User: My starting design is a nanobody against a notothenioid fish protein, membrane-associated guanylate kinase, WW and PDZ domain-containing protein 3-like. How does it sit?

Target: MSRTLKKKKHWSGKVVECAVSWGNLGDFGTVVEVLGGAELGQFPYLGQMKLDVLVCHVGKLPYYGDVLLEVNGTPVSGLTNRDTLAVIRHFREPIRLKTVKPA

Starting nanobody: QVQLVESGGGLVQAGGSLRLSCAASGRTDSIKLMGWFRQAQGKEREFVATIAWRSGATYYTNSVKGRFTISRDDATNTVYLQMNSLKPEDTAIYYCAALPNSRYYNLYDSKYYAYWGQGTQVTVSS

The predicted pose of the binder on its target:
Amino acid sequence: MSRTLKKKKHWSGKVVECAVSWGNLGDFGTVVEVLGGAELGQFPYLGQMKLDVLVCHVGKLPYYGDVLLEVNGTPVSGLTNRDTLAVIRHFREPIRLKTVKPA
Amino acid sequence: QVQLVESGGGLVQAGGSLRLSCAASGRTDSIKLMGWFRQAQGKEREFVATIAWRSGATYYTNSVKGRFTISRDDATNTVYLQMNSLKPEDTAIYYCAALPNSRYYNLYDSKYYAYWGQGTQVTVSS
């Protein structure tokens, strides 16, 4: 069947997944920076993280600069920063993050 | 290197209470999670409860929620498991375990816990 329709790669293709909690210590964005967003012509990506606060239920924690693709299966890669955080805020921890290293 | 020493096990009647203690020593600043697993005779070791070292967030297996409380005394690097409303099925050897700083793990899975105590027997008679 269909050839995978590949546009220009925007990231390395190495996907990382994890389910994380932060102990209800405020909004996710105060524990993990969410940077970029569609209003800047960028994909949302992760910044500084309080690794001592984050708890991994299963999987591998992402790194600074990793592009945020999905939250609990909801795509966020086309969203503004504000809308990305809003998606995250609608879920209870633990949340599943799908990320990828940037290109 | 982290050393863990449990205490507080014993024999108790159903409905009773016990408090387990686990004192951590050594490089305790490397601990991310510290908690308890148990192993009943003839069964595999199973997760009971764990507490996040920095945040104090707690996680429990379903069968102990509402009956067991895990807590930490920051001053003494000691974790406690308050076990109330004990049942015969809680009978097991209870092991204290610590998970070191890592970016890849499963908090429910014993294989990611690098440090273990000697175990303390809890026996709940009917």

Model: All structures and outcomes here are computed predictions, untested by experiment. Numbering is sequential along each chain, not an antibody scheme.

The binder's CDR3 runs along a target strand, Val55 to Val58, and the loop after it. Binder Arg103, Tyr105 and Leu107 form backbone-to-backbone hydrogen bonds with target Leu61, Gly59 and His57, respectively. Binder Tyr59, in CDR2, and Tyr108, in CDR3, both rest against that histidine. CDR1's Lys32 hydrogen-bonds to the backbone of target Leu51 and Leu54, while CDR2's Arg54 forms a salt bridge with target Asp52.

User: Say what Tyr108Phe does to the interaction with the target.

Model: It is predicted to loosen it relative to the parent, meaning the best design so far. Tyrosine lies against target His57 and hydrogen-bonds to it, whereas phenylalanine only grazes it. The missing hydroxyl probably helps position the ring.

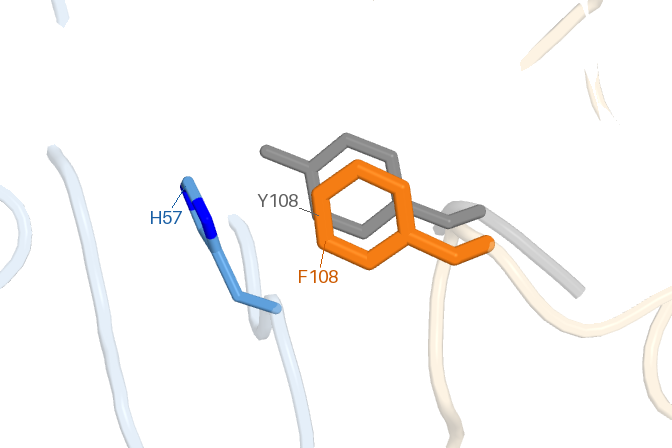
Tyr108Phe beside target His57, with the old side chain gray, the new one orange and target residues blue. Only one of the repeated predictions is pictured each time, with dashes for its possible hydrogen bonds; the text counts only contacts that most of the models share.

User: Does Ser55Asp reduce the binder's hold?

Model: No, the predicted hold is about the same. This CDR2 serine brushes target Leu25 and Val53. Aspartate settles against Leu25 and hydrogen-bonds with target Asn24, while binder Lys32 gains a bond to target Asp52's backbone. The cost of stripping water from a charge may cancel these gains, and the parent stays.

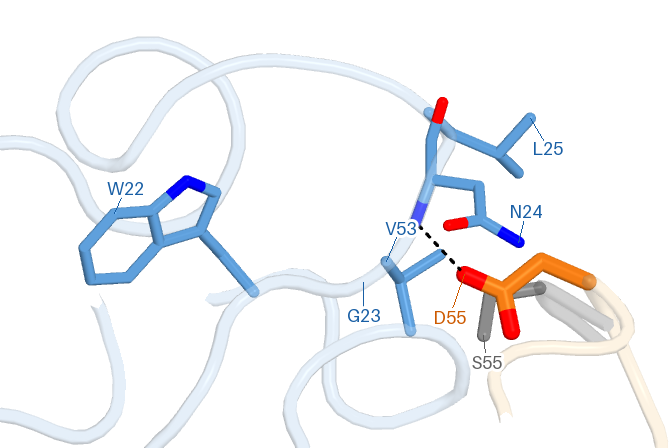
Ser55Asp near target Asn24, Leu25 and Val53.

User: Is Tyr59Gly harmful or helpful?

Model: Very harmful, the predictions suggest. Glycine removes the side chain that hydrogen-bonds to target Ser21 and covers target Val55 and His57, and the mutant cannot be placed reliably.

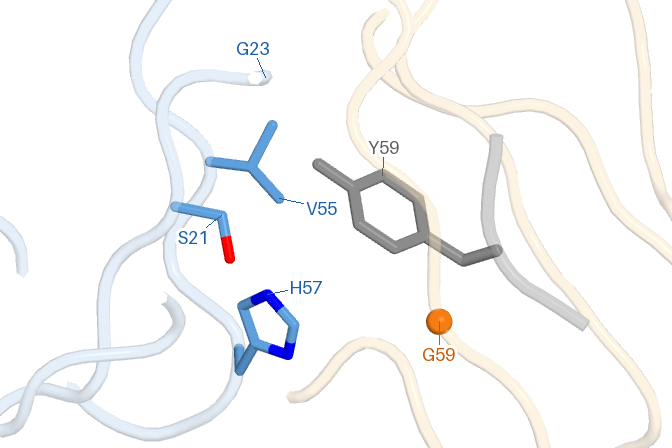
Tyr59Gly with target Ser21, Val55 and His57.

User: What does Leu107Tyr do to the interaction?

Model: It greatly loosens the modelled interaction. Leucine fits against target His57 while their backbones pair, but with tyrosine no dependable binding position emerges. The ring may not fit the space.

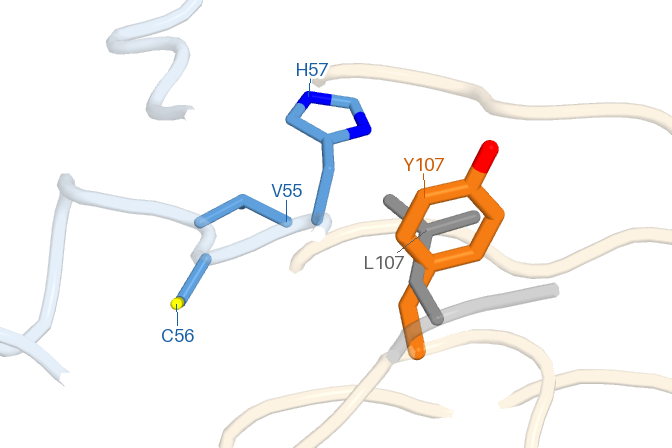
Leu107Tyr beside target Val55, Cys56 and His57.

User: Does Ser102Ile weaken the hold?

Model: Yes, the computed hold is reduced. This CDR3 serine skims target Leu61. Isoleucine makes no lasting contact, although binder Ser55 now leans on target Val53. A greasy side chain branching close to the backbone may suit this loop poorly.

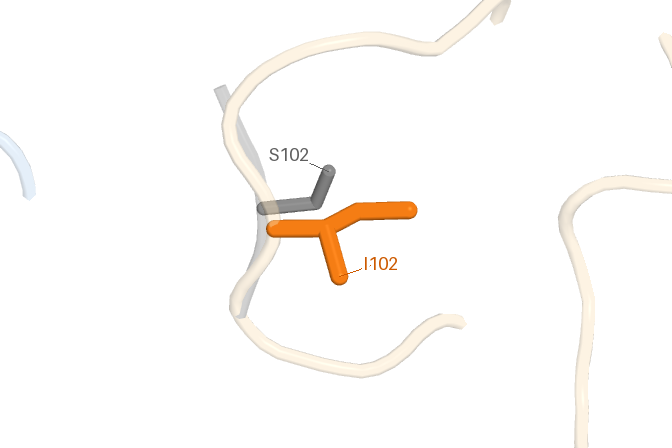
Ser102Ile, with no target residue near enough to draw.

User: Is Tyr108Arg harmful or helpful?

Model: Strongly harmful, by prediction. Arginine keeps a hydrogen bond to target His57 but loses the packing, while binder Arg103 gains packing against target Leu61. A hydrogen bond alone seems no substitute for tyrosine's ring and hydroxyl together.

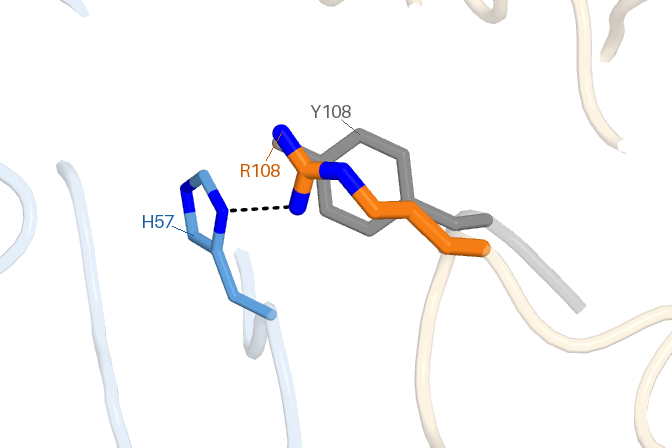
Tyr108Arg next to target His57.

User: Say what Arg103Leu does to the interaction.

Model: It is expected to loosen it severely. Arginine lies against target Leu51 and Tyr63 and hydrogen-bonds to target Pro62's backbone. Leucine's shorter side chain cannot make that bond, which may be why the mutant's placement is uncertain.

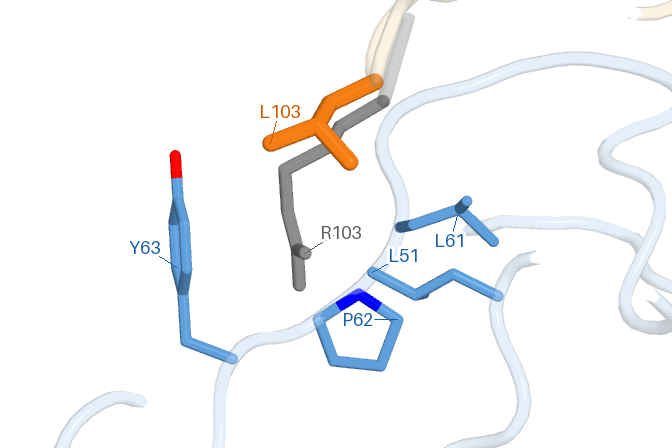
Arg103Leu among target Leu51, Leu61, Pro62 and Tyr63.

User: Does Asn106Gln reduce the hold?

Model: Yes, the predicted hold drops sharply. This CDR3 asparagine rests on target Val58, and the longer glutamine also reaches target His57. Despite some new packing elsewhere, binder Tyr105 loses its backbone bond to target Gly59, and binder Tyr108 its packing against His57. The extra length seems to displace the loop.

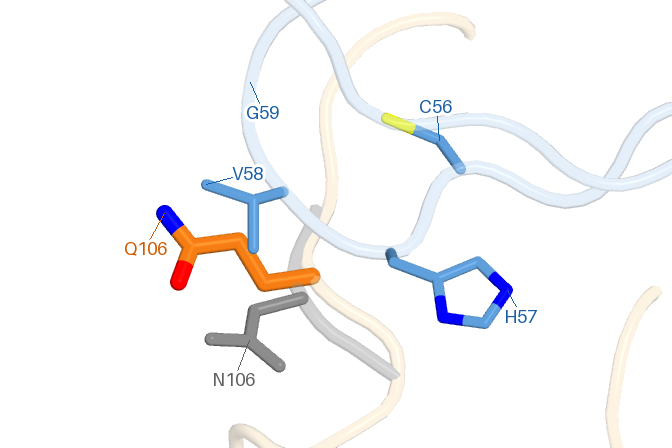
Asn106Gln alongside target His57, Val58 and Gly59.

User: Is Tyr59Trp harmful or helpful?

Model: Very harmful, as modelled. Tryptophan still covers target Val55 and His57 and touches target Ser21, but its hydrogen bond goes to His57 instead of Ser21. Binder Ser55 and Tyr105 also gain packing. Tyrosine's size and bond to Ser21 probably matter more than added contact.

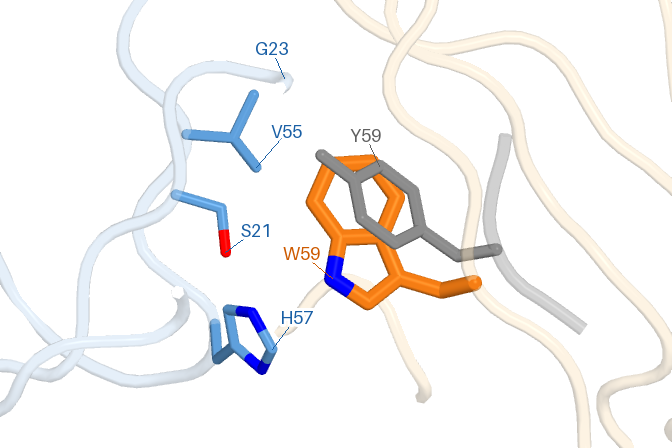
Tyr59Trp with target Ser21, Val55 and His57.

User: What does Ser102Val do to the interaction?

Model: It loosens the predicted interaction. Serine's faint contact with target Leu61 goes, and nothing steady replaces it. Valine shares isoleucine's hydrophobic, beta-branched character, again suggesting a poor match for the loop.

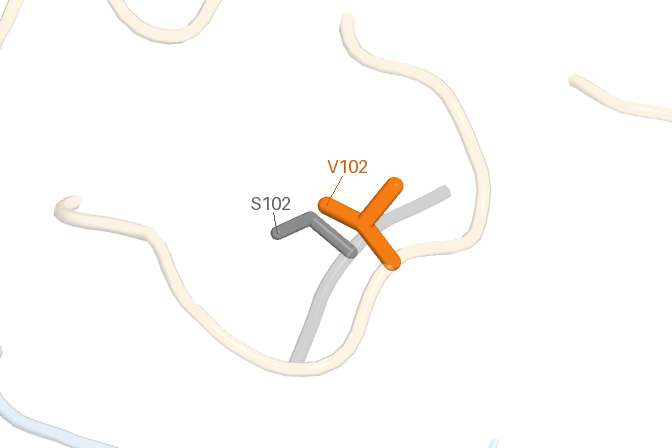
Ser102Val, with no target residue close enough to show.

User: Does Leu99Ala lessen the hold?

Model: Yes, the computed hold is much weaker. Neither residue consistently touches the target, yet binder Tyr105 and Leu107 lose their backbone bonds to target Gly59 and His57, and Tyr105 picks up target Leu54 and Val55. Leucine probably braces CDR3 from within.

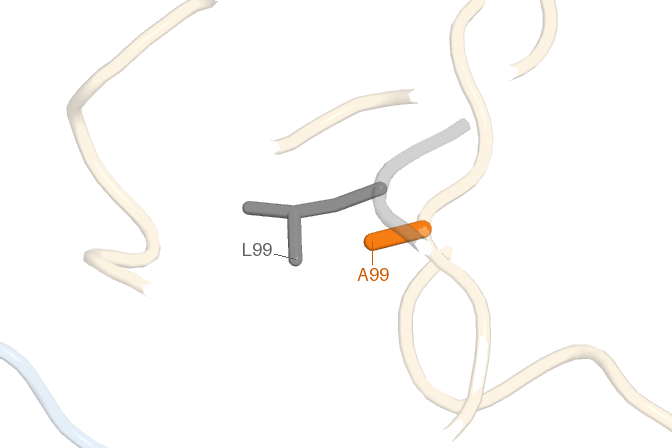
Leu99Ala, with no target residue within drawing range.

User: Is Arg103Val harmful or helpful?

Model: Highly harmful, the predictions indicate. Arginine's contacts with target Leu51, Pro62 and Tyr63 give way to an unresolved arrangement. Like leucine, valine lacks the reach and polar tip that this site appears to need.

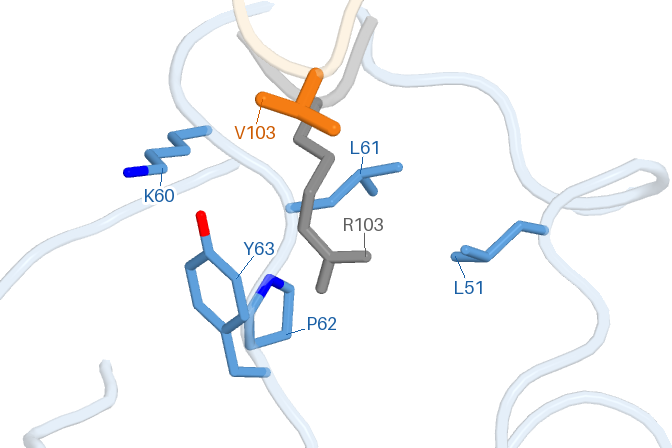
Arg103Val among target Leu51, Pro62 and Tyr63.

User: Say what Tyr108Lys does to the interaction.

Model: It is predicted to loosen it. Flexible lysine keeps neither the packing nor the hydrogen bond with target His57. The contacts do not explain why it suffers less than arginine.

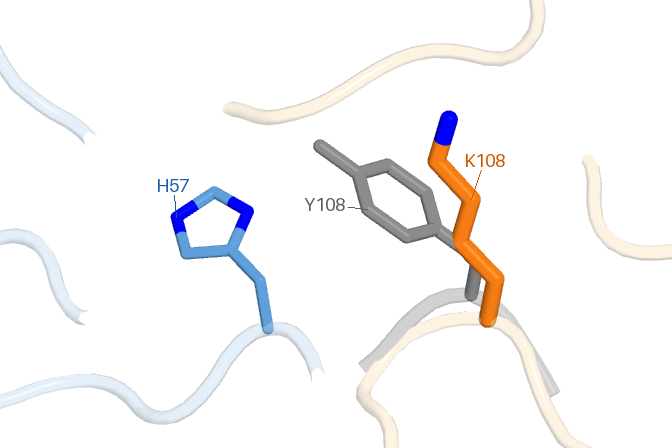
Tyr108Lys beside target His57.

User: Does Tyr104Glu reduce the hold?

Model: No, the modelled hold becomes firmer, and this mutant becomes the parent. The CDR3 tyrosine lies against target Gly59 and Lys60, while glutamate keeps only Lys60. Opposite charges plausibly help, although no salt bridge is seen.

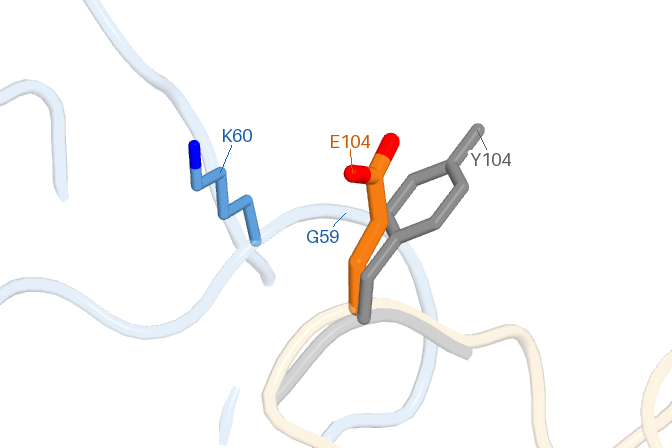
Tyr104Glu with target Gly59 and Lys60.

User: Is Leu107Val harmful or helpful?

Model: Very harmful, by prediction. The parent's leucine meets target His57 through packing and backbone pairing, whereas the mutant has no trustworthy placement. Valine may be too short where tyrosine is too bulky.

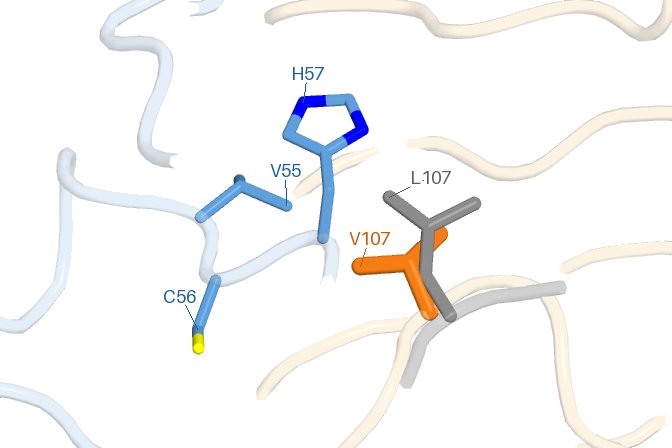
Leu107Val beside target Val55, Cys56 and His57.

User: What does Ser102Arg do to the interaction?

Model: It tightens the predicted interaction, so this replacement joins Tyr104Glu in the parent. Arginine, like serine, only brushes target Leu61, so contacts do not explain the gain. Being polar and free of beta-branching, it may suit the loop better than isoleucine or valine.

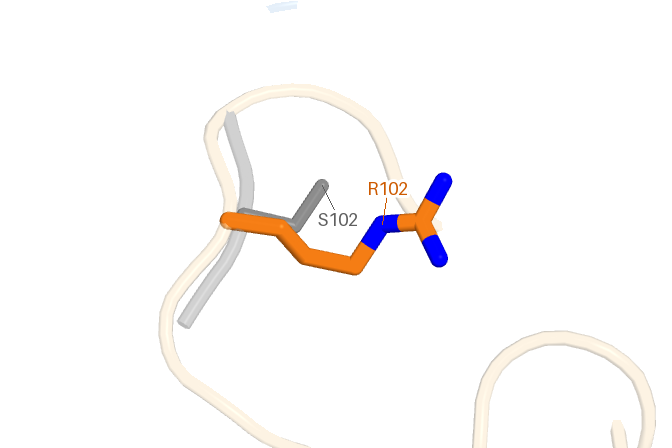
Ser102Arg, with no target residue near enough to appear.

User: Does Arg103Pro weaken the hold?

Model: Yes, the expected hold falls steeply, and the mutant's position is unclear. Proline lacks a backbone NH, which could break the pairing with target Leu61. It also removes the long side chain that reaches target Leu51, Pro62 and Tyr63.

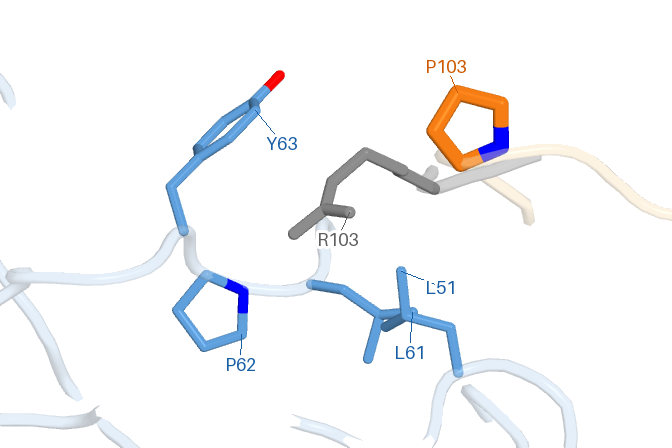
Arg103Pro among target Leu51, Leu61, Pro62 and Tyr63.

User: Is Tyr105Ala harmful or helpful?

Model: Harmful, as computed. Alanine still touches target Cys56 and pairs with target Gly59, but the side-chain hydrogen bond to Cys56's backbone is gone. New packing by binder Leu33 and Arg103 apparently does not compensate.

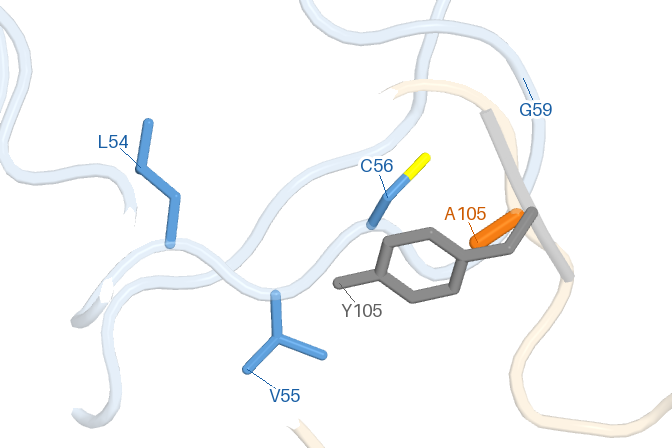
Tyr105Ala near target Val55, Cys56 and Gly59.

User: Say what Tyr105Arg does to the interaction.

Model: It is predicted to loosen it drastically. Tyrosine engages target Cys56 and Gly59, while the mutant finds no convincing fit. A long, charged side chain may disturb this spot more than simply removing the ring.

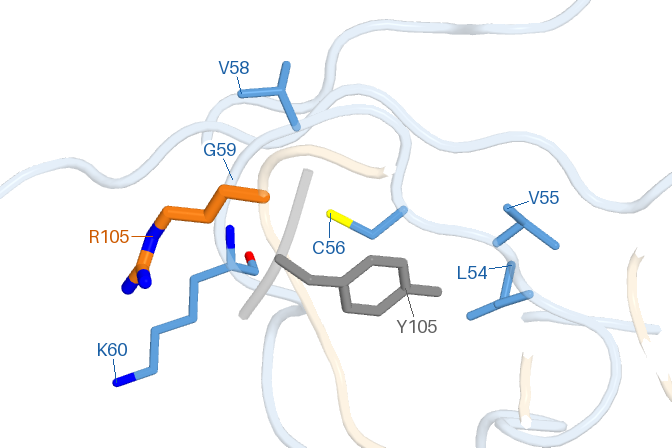
Tyr105Arg laid onto the parent's pose, near target Cys56, Val58 and Gly59.

User: Which design comes out best?

Model: The one carrying Tyr104Glu and Ser102Arg. It is predicted to bind better than the start, with a confidently modelled interface.

Final nanobody: QVQLVESGGGLVQAGGSLRLSCAASGRTDSIKLMGWFRQAQGKEREFVATIAWRSGATYYTNSVKGRFTISRDDATNTVYLQMNSLKPEDTAIYYCAALPNRREYNLYDSKYYAYWGQGTQVTVSS

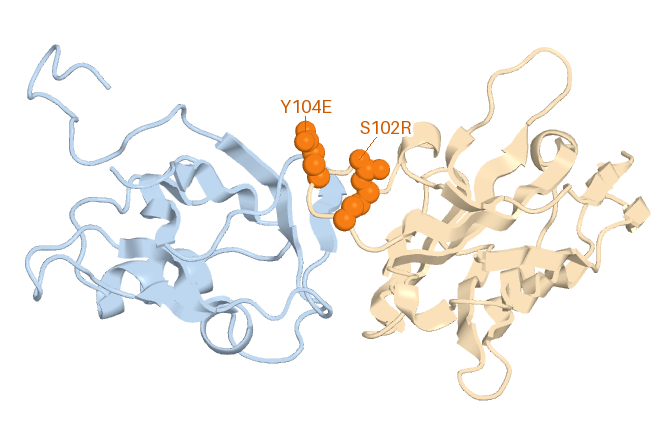
The final complex, with the target pale blue, the binder pale orange, and the Ser102Arg and Tyr104Glu side chains as orange spheres.

User: What does this target want from a binder?

Model: The predictions favor a CDR3 whose backbone pairs with target His57, Gly59 and Leu61, probably supported by binder Leu99. Around His57, they favor leucine at binder position 107 and tyrosines at 59 and 108, each offering a ring and a hydroxyl. The binder also does best with long, polar Arg103, aromatic Tyr105 and compact Asn106. Its Lys32 keeps bonding to the target backbone, though no replacement tests it, while its Arg54 salt bridge is absent from the final contacts.

Glutamate is preferred at binder position 104, beside target Lys60, and arginine at 102. On the binder, the predictions argue against beta-branched hydrophobic residues at 102, shortening 99 or 103, resizing 59 or 107, lengthening 106, and trading tyrosine at 105 or 108 for a smaller or positively charged side chain.